# Designing a minibinder against a DUF192 domain-containing protein

The target is a DUF192 domain-containing protein from Rhodobacterales.

Target sequence: MIFWRMSPSRSLNIAIFLGFALLSAGGAGAATTCAMDRAVFFGKDGAVSFDVEIADDDAERAQGLMFRKKLPAHHGMLFIYDTPREVAFWMRNTLIPLDLIFLDEHGVVRHIHQNARPLDETPIPGAVAQDPDPERLMVLEISGGDAERLGIQPGQSMAHPRLDQTKAARPCN

Starting minibinder: MSEELRRRAREWVKQLKAAGFLPRWPDIKEMRAEAERAEEALLASIEDEEQREQARELFEFKEAVIEELSSQ

Computed backbone of the complex, before any changes:
Amino acid sequence: MIFWRMSPSRSLNIAIFLGFALLSAGGAGAATTCAMDRAVFFGKDGAVSFDVEIADDDAERAQGLMFRKKLPAHHGMLFIYDTPREVAFWMRNTLIPLDLIFLDEHGVVRHIHQNARPLDETPIPGAVAQDPDPERLMVLEISGGDAERLGIQPGQSMAHPRLDQTKAARPCN
Amino acid sequence: MSEELRRRAREWVKQLKAAGFLPRWPDIKEMRAEAERAEEALLASIEDEEQREQARELFEFKEAVIEELSSQ
């Protein structure tokens, strides 16, 4: 795995043939399109999407968004673990306020920590004390305040290709 | 490892327990192996010396947390 490498593309073959998919007249507007770099949340007021960076190994998860001076709206970092586990986060070396969205193995929002303070080393647990199912598979970090502003709430489902599609509350198709 | 760092690690663990959150960590050996891999890879990728030093302090803190958990 190449960590934090922005390698320029060296592809010599630029075949820009867009196969225009024939538009279906069948009215299939509910299908969820998934991509590795996109997290889509489904709530009562419609879908909200984020462009995401993936943190799925020990080094990427340890760094997180440390030292970032800004994070654009509708952008985030999706932390992915191999198996569901209890997690705790913190804001050490993190210069911007964040909302932390804790997701179970079905992609369901189980807990949200809003407006985590820059540089605050106080632990942020991924579950409230009485949660009978405290394990998390994924955590989405976004700009502080954006979960509330965009209507992300506990109980909503996220679609993403890294969820086990047989268990996802909102499969990618 | 400084005594201040150990004190901060003890407080960190205490705050998790006081919040009623009791994580099921991998065993201590696995926690150390994960931390060592993350440290090696992350320090190799960071070019800014101040950021590298702050990353070293992160891993020193993770070791202090592992020590505290080991002592319980």

All structures and binding outcomes here are computed predictions, not measurements.

## Round 1

R8Q + L42I gives a poorer predicted binder than the starting design, which remains the incumbent. In the binder's first helix, R8 forms a salt bridge with target E121 that neutral glutamine cannot reproduce. In its second, L42 rests against target Q63. The variant has no reliable pose, so its contacts are unknown.

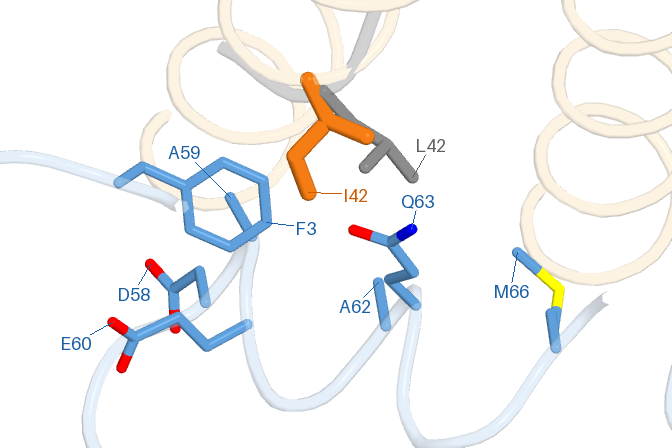
L42I, overlaid on the incumbent's pose near target A62 and Q63, with the old side chain gray, the new one orange and target residues blue. Dashes in these pictures mark polar contacts in a single prediction; the description keeps to bonds found in a majority of the models.

## Round 2

S45Y + Q51T is expected to hurt. Binder S45 has no consistent contact, while Q51, in the third helix, lies against target F67. Shorter threonine may fail to reach that ring, but the complex is too uncertain to tell.

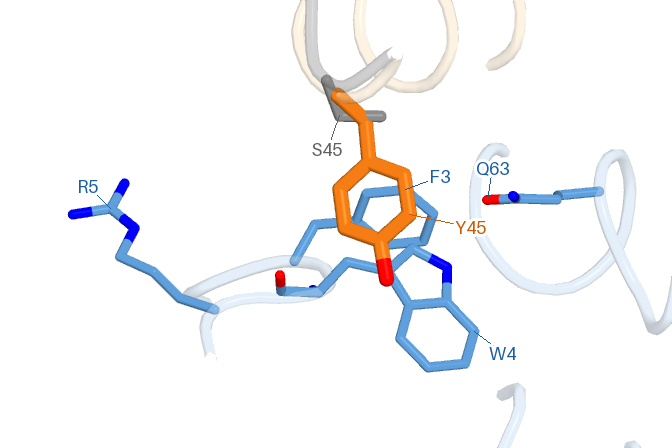
S45Y, overlaid on the incumbent's pose near target W4 and Q63.

## Round 3

F21Y + A55T is computed to be unfavorable. Binder loop residue F21 sits against target E86, V87, A88 and P125, while A55 makes no lasting contact. An added hydroxyl may suit this largely nonpolar patch poorly, though no dependable pose is available to show it.

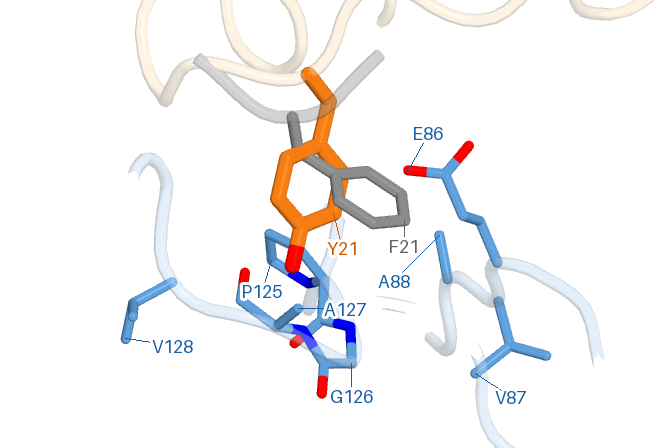
F21Y, overlaid on the incumbent's pose near target E86, V87, A88 and P125.

## Round 4

With F21M + L42M, the design is a poorer predicted binder. Flexible methionines replace the binder's ring beside target V87 and its leucine beside target Q63. Their placement is unresolved, but retaining nonpolar character appears insufficient.

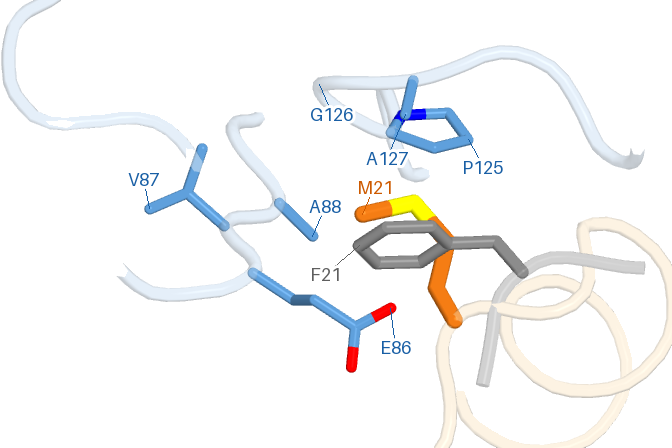
F21M, overlaid on the incumbent's pose near target V87, A88 and P125.

## Round 5

D27Q + L58H is expected to help, and becomes the incumbent. Binder H58, in the third helix, keeps leucine's contact with target W90 and adds a hydrogen bond to it. Position 27, in the second helix, has no steady partner before or after.

As the pose shifts, binder A19 reaches target P125 and binder L42 reaches target A62, while binder F21 leaves target V87. The hydrogen bond is a plausible source of the gain, although neither mutation is tested alone.

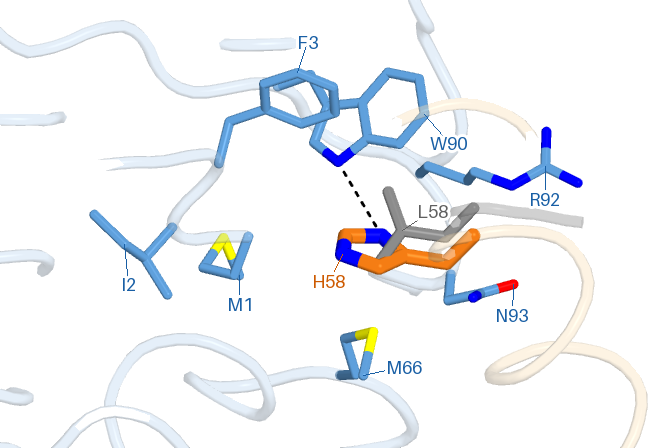
L58H with target M66, W90, R92 and N93.

## Round 6

W12K + P23I is computed to be strongly unfavorable. In the binder's first helix, W12 lies against target W90 and P123 and hydrogen-bonds to the backbone of target E121. Lysine lacks its broad aromatic face. Binder P23 has no stable contact but may stiffen its loop. Either loss could matter, and the variant cannot be placed reliably.

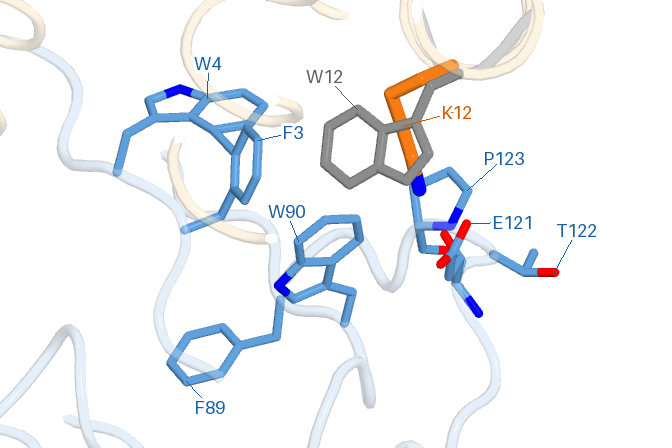
W12K, overlaid on the incumbent's pose near target W90, E121 and P123.

## Round 7

F21I + A38L yields a much poorer predicted binder. The incumbent's F21 touches target M6 and E86, and its A38, in the second helix, meets target D58. Losing the ring or crowding the aspartate could be responsible, but the new pose is uncertain.

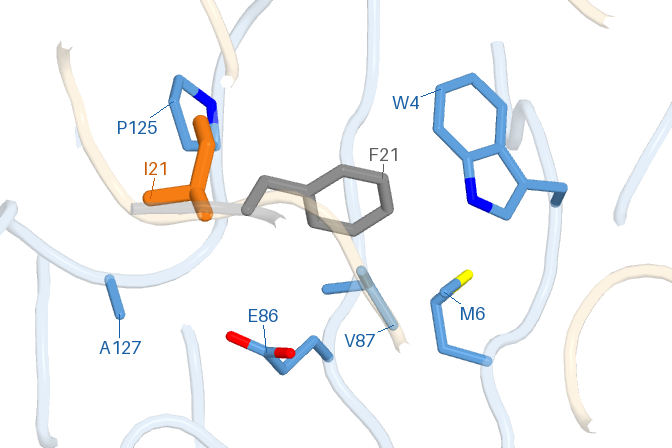
F21I, overlaid on the incumbent's pose near target M6 and E86.

## Round 8

A41Q + H58N makes a much better predicted binder and is carried forward. Binder position 41 only grazes target A59 with either side chain. Binder N58 gives up the hydrogen bond to target W90 but still lies against it, and now hydrogen-bonds to target R92 and N93. A compact amide, able to donate and accept hydrogen bonds, seems well matched to this polar loop.

The pose also shifts. Binder W12 meets target T122, binder L16 meets target P125, and binder A19 forms a backbone hydrogen bond with target A129, while binder Q54 loses a backbone-mediated bond to target N93. The benefit may therefore be spread across the interface.

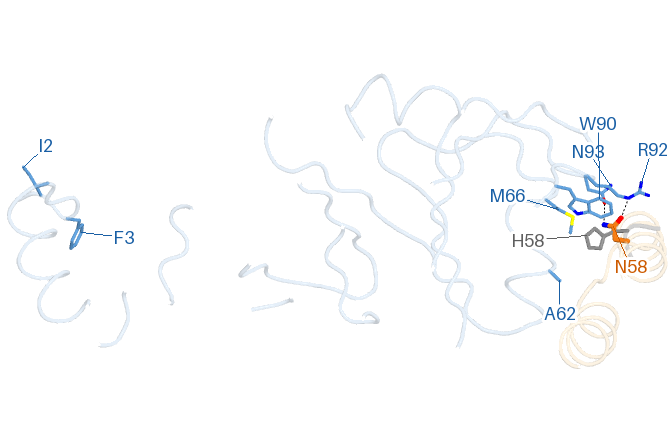
H58N with target W90, R92 and N93.

## Round 9

F21K + Q54E is expected to hurt considerably. Where binder F21 touches target E86 and V87, lysine forms a salt bridge with E86 and reaches target P125, A127 and V128, bonding to the last one's backbone. Binder E54 retains glutamine's contacts with target F67 and N93.

However, binder W12 loses target T122, and binder L16 loses target A88 and P125. The new polar contacts may not repay this looser fit of the first helix.

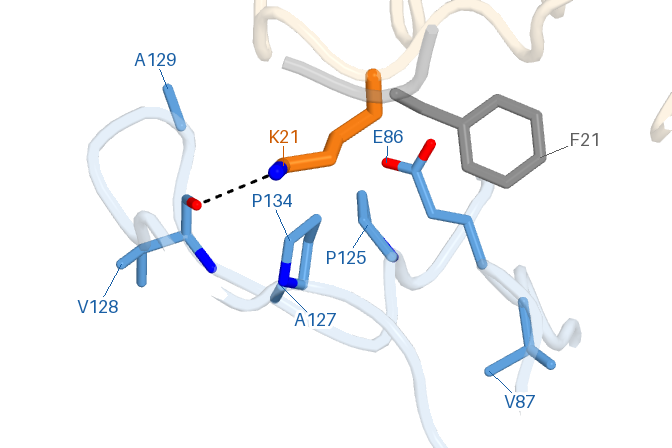
F21K with target E86, P125, A127 and V128.

## Round 10

R8L + F59L is computed to be highly unfavorable. Binder L8 still touches target E121, but the salt bridge is gone, and relief from the like charge of target R92 apparently does not compensate. Shortening binder F59 removes its contact with target A62. The pose moves, separating binder A19 from target P125 and A129, so the cost may extend beyond the mutated sites.

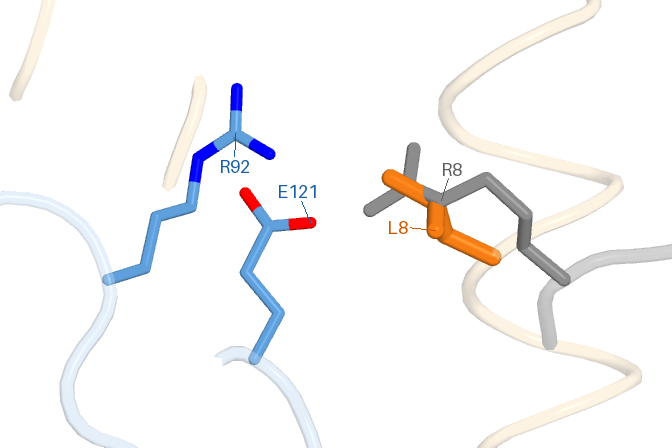
R8L with target R92 and E121.

## Round 11

The L16S + Q54F variant is a far poorer predicted binder. Serine is too small and polar to imitate binder L16 against target A88, P123 and P125. Phenylalanine cannot supply the side-chain hydrogen bond from binder Q54 to target N93. Both explanations are inferences, since no trustworthy pose emerges.

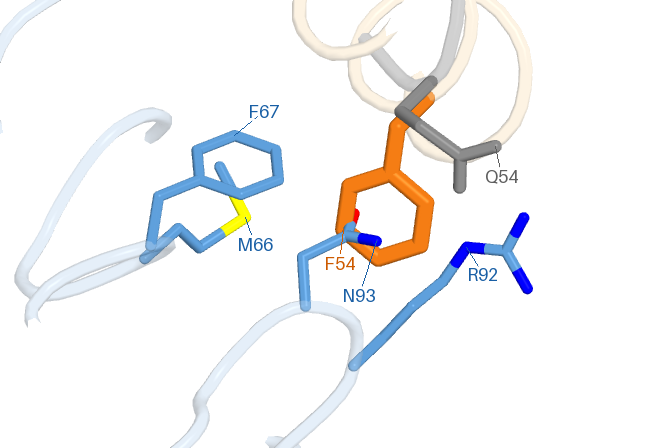
Q54F, overlaid on the incumbent's pose near target F67 and N93.

## Round 12

A38V + I46E is expected to hurt substantially. Binder V38 keeps alanine's contact with target D58 and adds target A62, while loop position 46 stays without a regular partner. The binder gains contacts with target W4 and M6, but its W12 and L16 lose the same partners as in round 9. Extra bulk at position 38 may unseat the first helix.

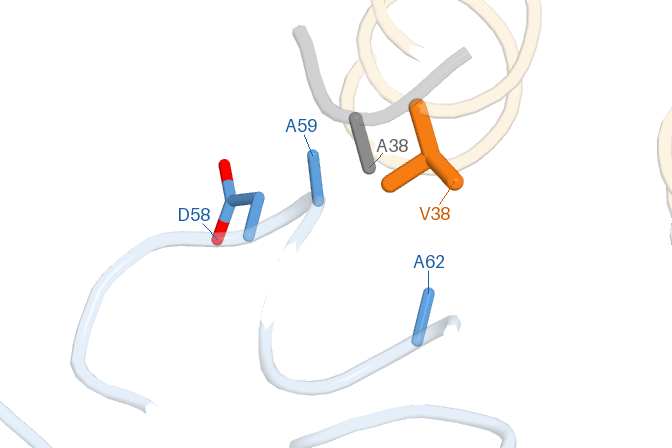
A38V with target D58, A59 and A62.

## Round 13

A19F + A38I is computed to be very unfavorable. Binder A19 nestles against target P125 with its backbone bonded to target A129, and binder A38 sits against target D58. Larger side chains could obstruct either close approach, although the variant's arrangement is unresolved.

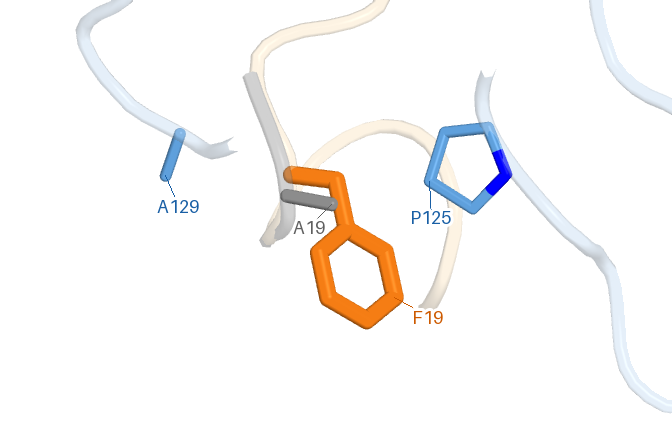
A19F with target P125 and A129.

## Round 14

L22R + K62R is computed to be favorable and becomes the incumbent. Binder loop position 22 keeps its backbone hydrogen bond to target E86, and binder R62 only brushes target A62, with which lysine has no steady contact. Binder Q54 gains a hydrogen bond to target R92, while binder W12 loses target T122. These small differences do not clearly explain the improvement.

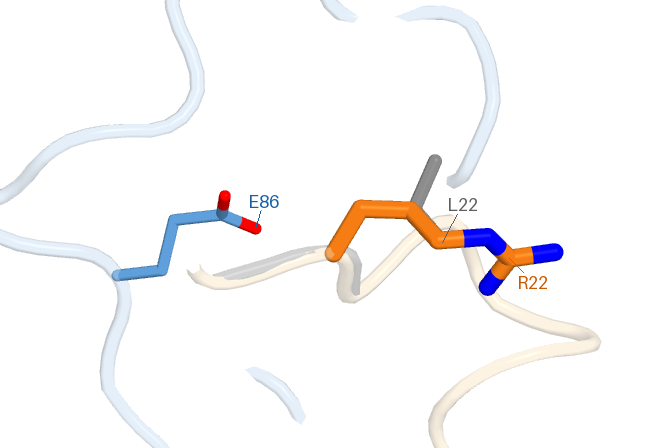
L22R with target E86.

## Round 15

N58H + F61L gives a much poorer predicted binder. Binder H58 recovers the hydrogen bond to target W90 but forfeits asparagine's bonds to target R92 and N93. Binder Q54 also loses its bonds to that pair, gaining only a backbone-mediated one to N93. Binder L61 still touches target W90, with a smaller surface than phenylalanine. The result agrees with round 8 in favoring asparagine, though F61L may share the cost.

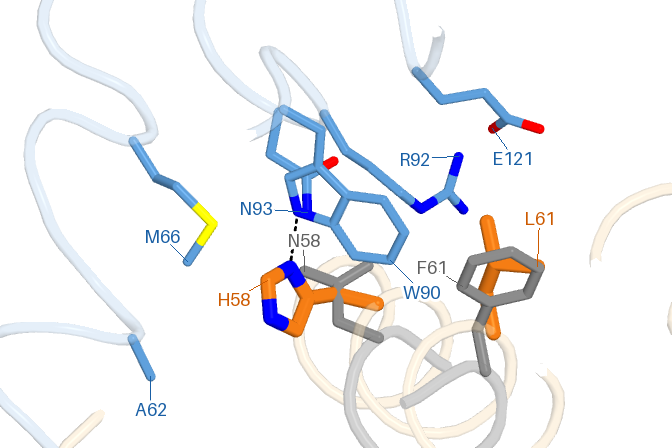
N58H + F61L with target W90, R92 and N93.

## What the target wants

The best design is that of round 14, a far better predicted binder than the start. It carries L22R + D27Q + A41Q + L58N + K62R.

Final sequence: MSEELRRRAREWVKQLKAAGFRPRWPQIKEMRAEAERAEEQLLASIEDEEQREQARENFEFREAVIEELSSQ

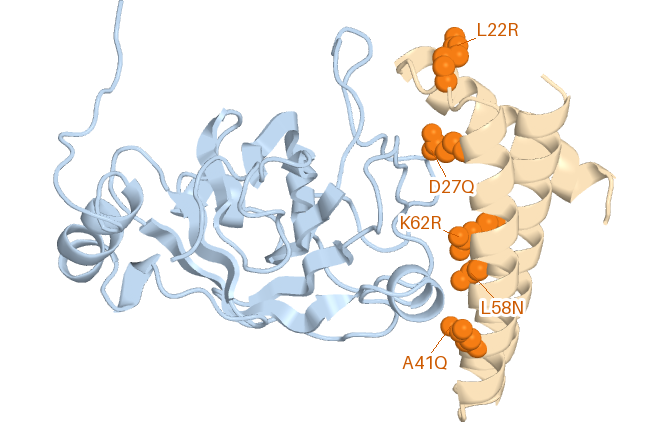
The final complex, with the target pale blue, the binder pale orange and side chains that differ from the start as orange spheres.

Because the mutations come in pairs, individual preferences remain inferences. The predictions favor nonpolar side chains over target A88, W90, P123 and P125, supplied by binder W12, L16 and F61, with a small A19 allowing close backbone approach. They also favor keeping binder F21 beside target E86 and V87, and binder F59 against target A62.

At target R92 and N93, the preference is for neutral hydrogen-bonding amides, binder Q54 and N58. Around this core, binder R8, E34, R37 and E57 form salt bridges with target E121, R85, D58 and R92, respectively. Of these binder residues, only R8 is varied.

The predictions argue against enlarging binder A38, replacing binder F21, removing the charge of binder R8, or gaining contacts elsewhere at the expense of the first helix's close fit.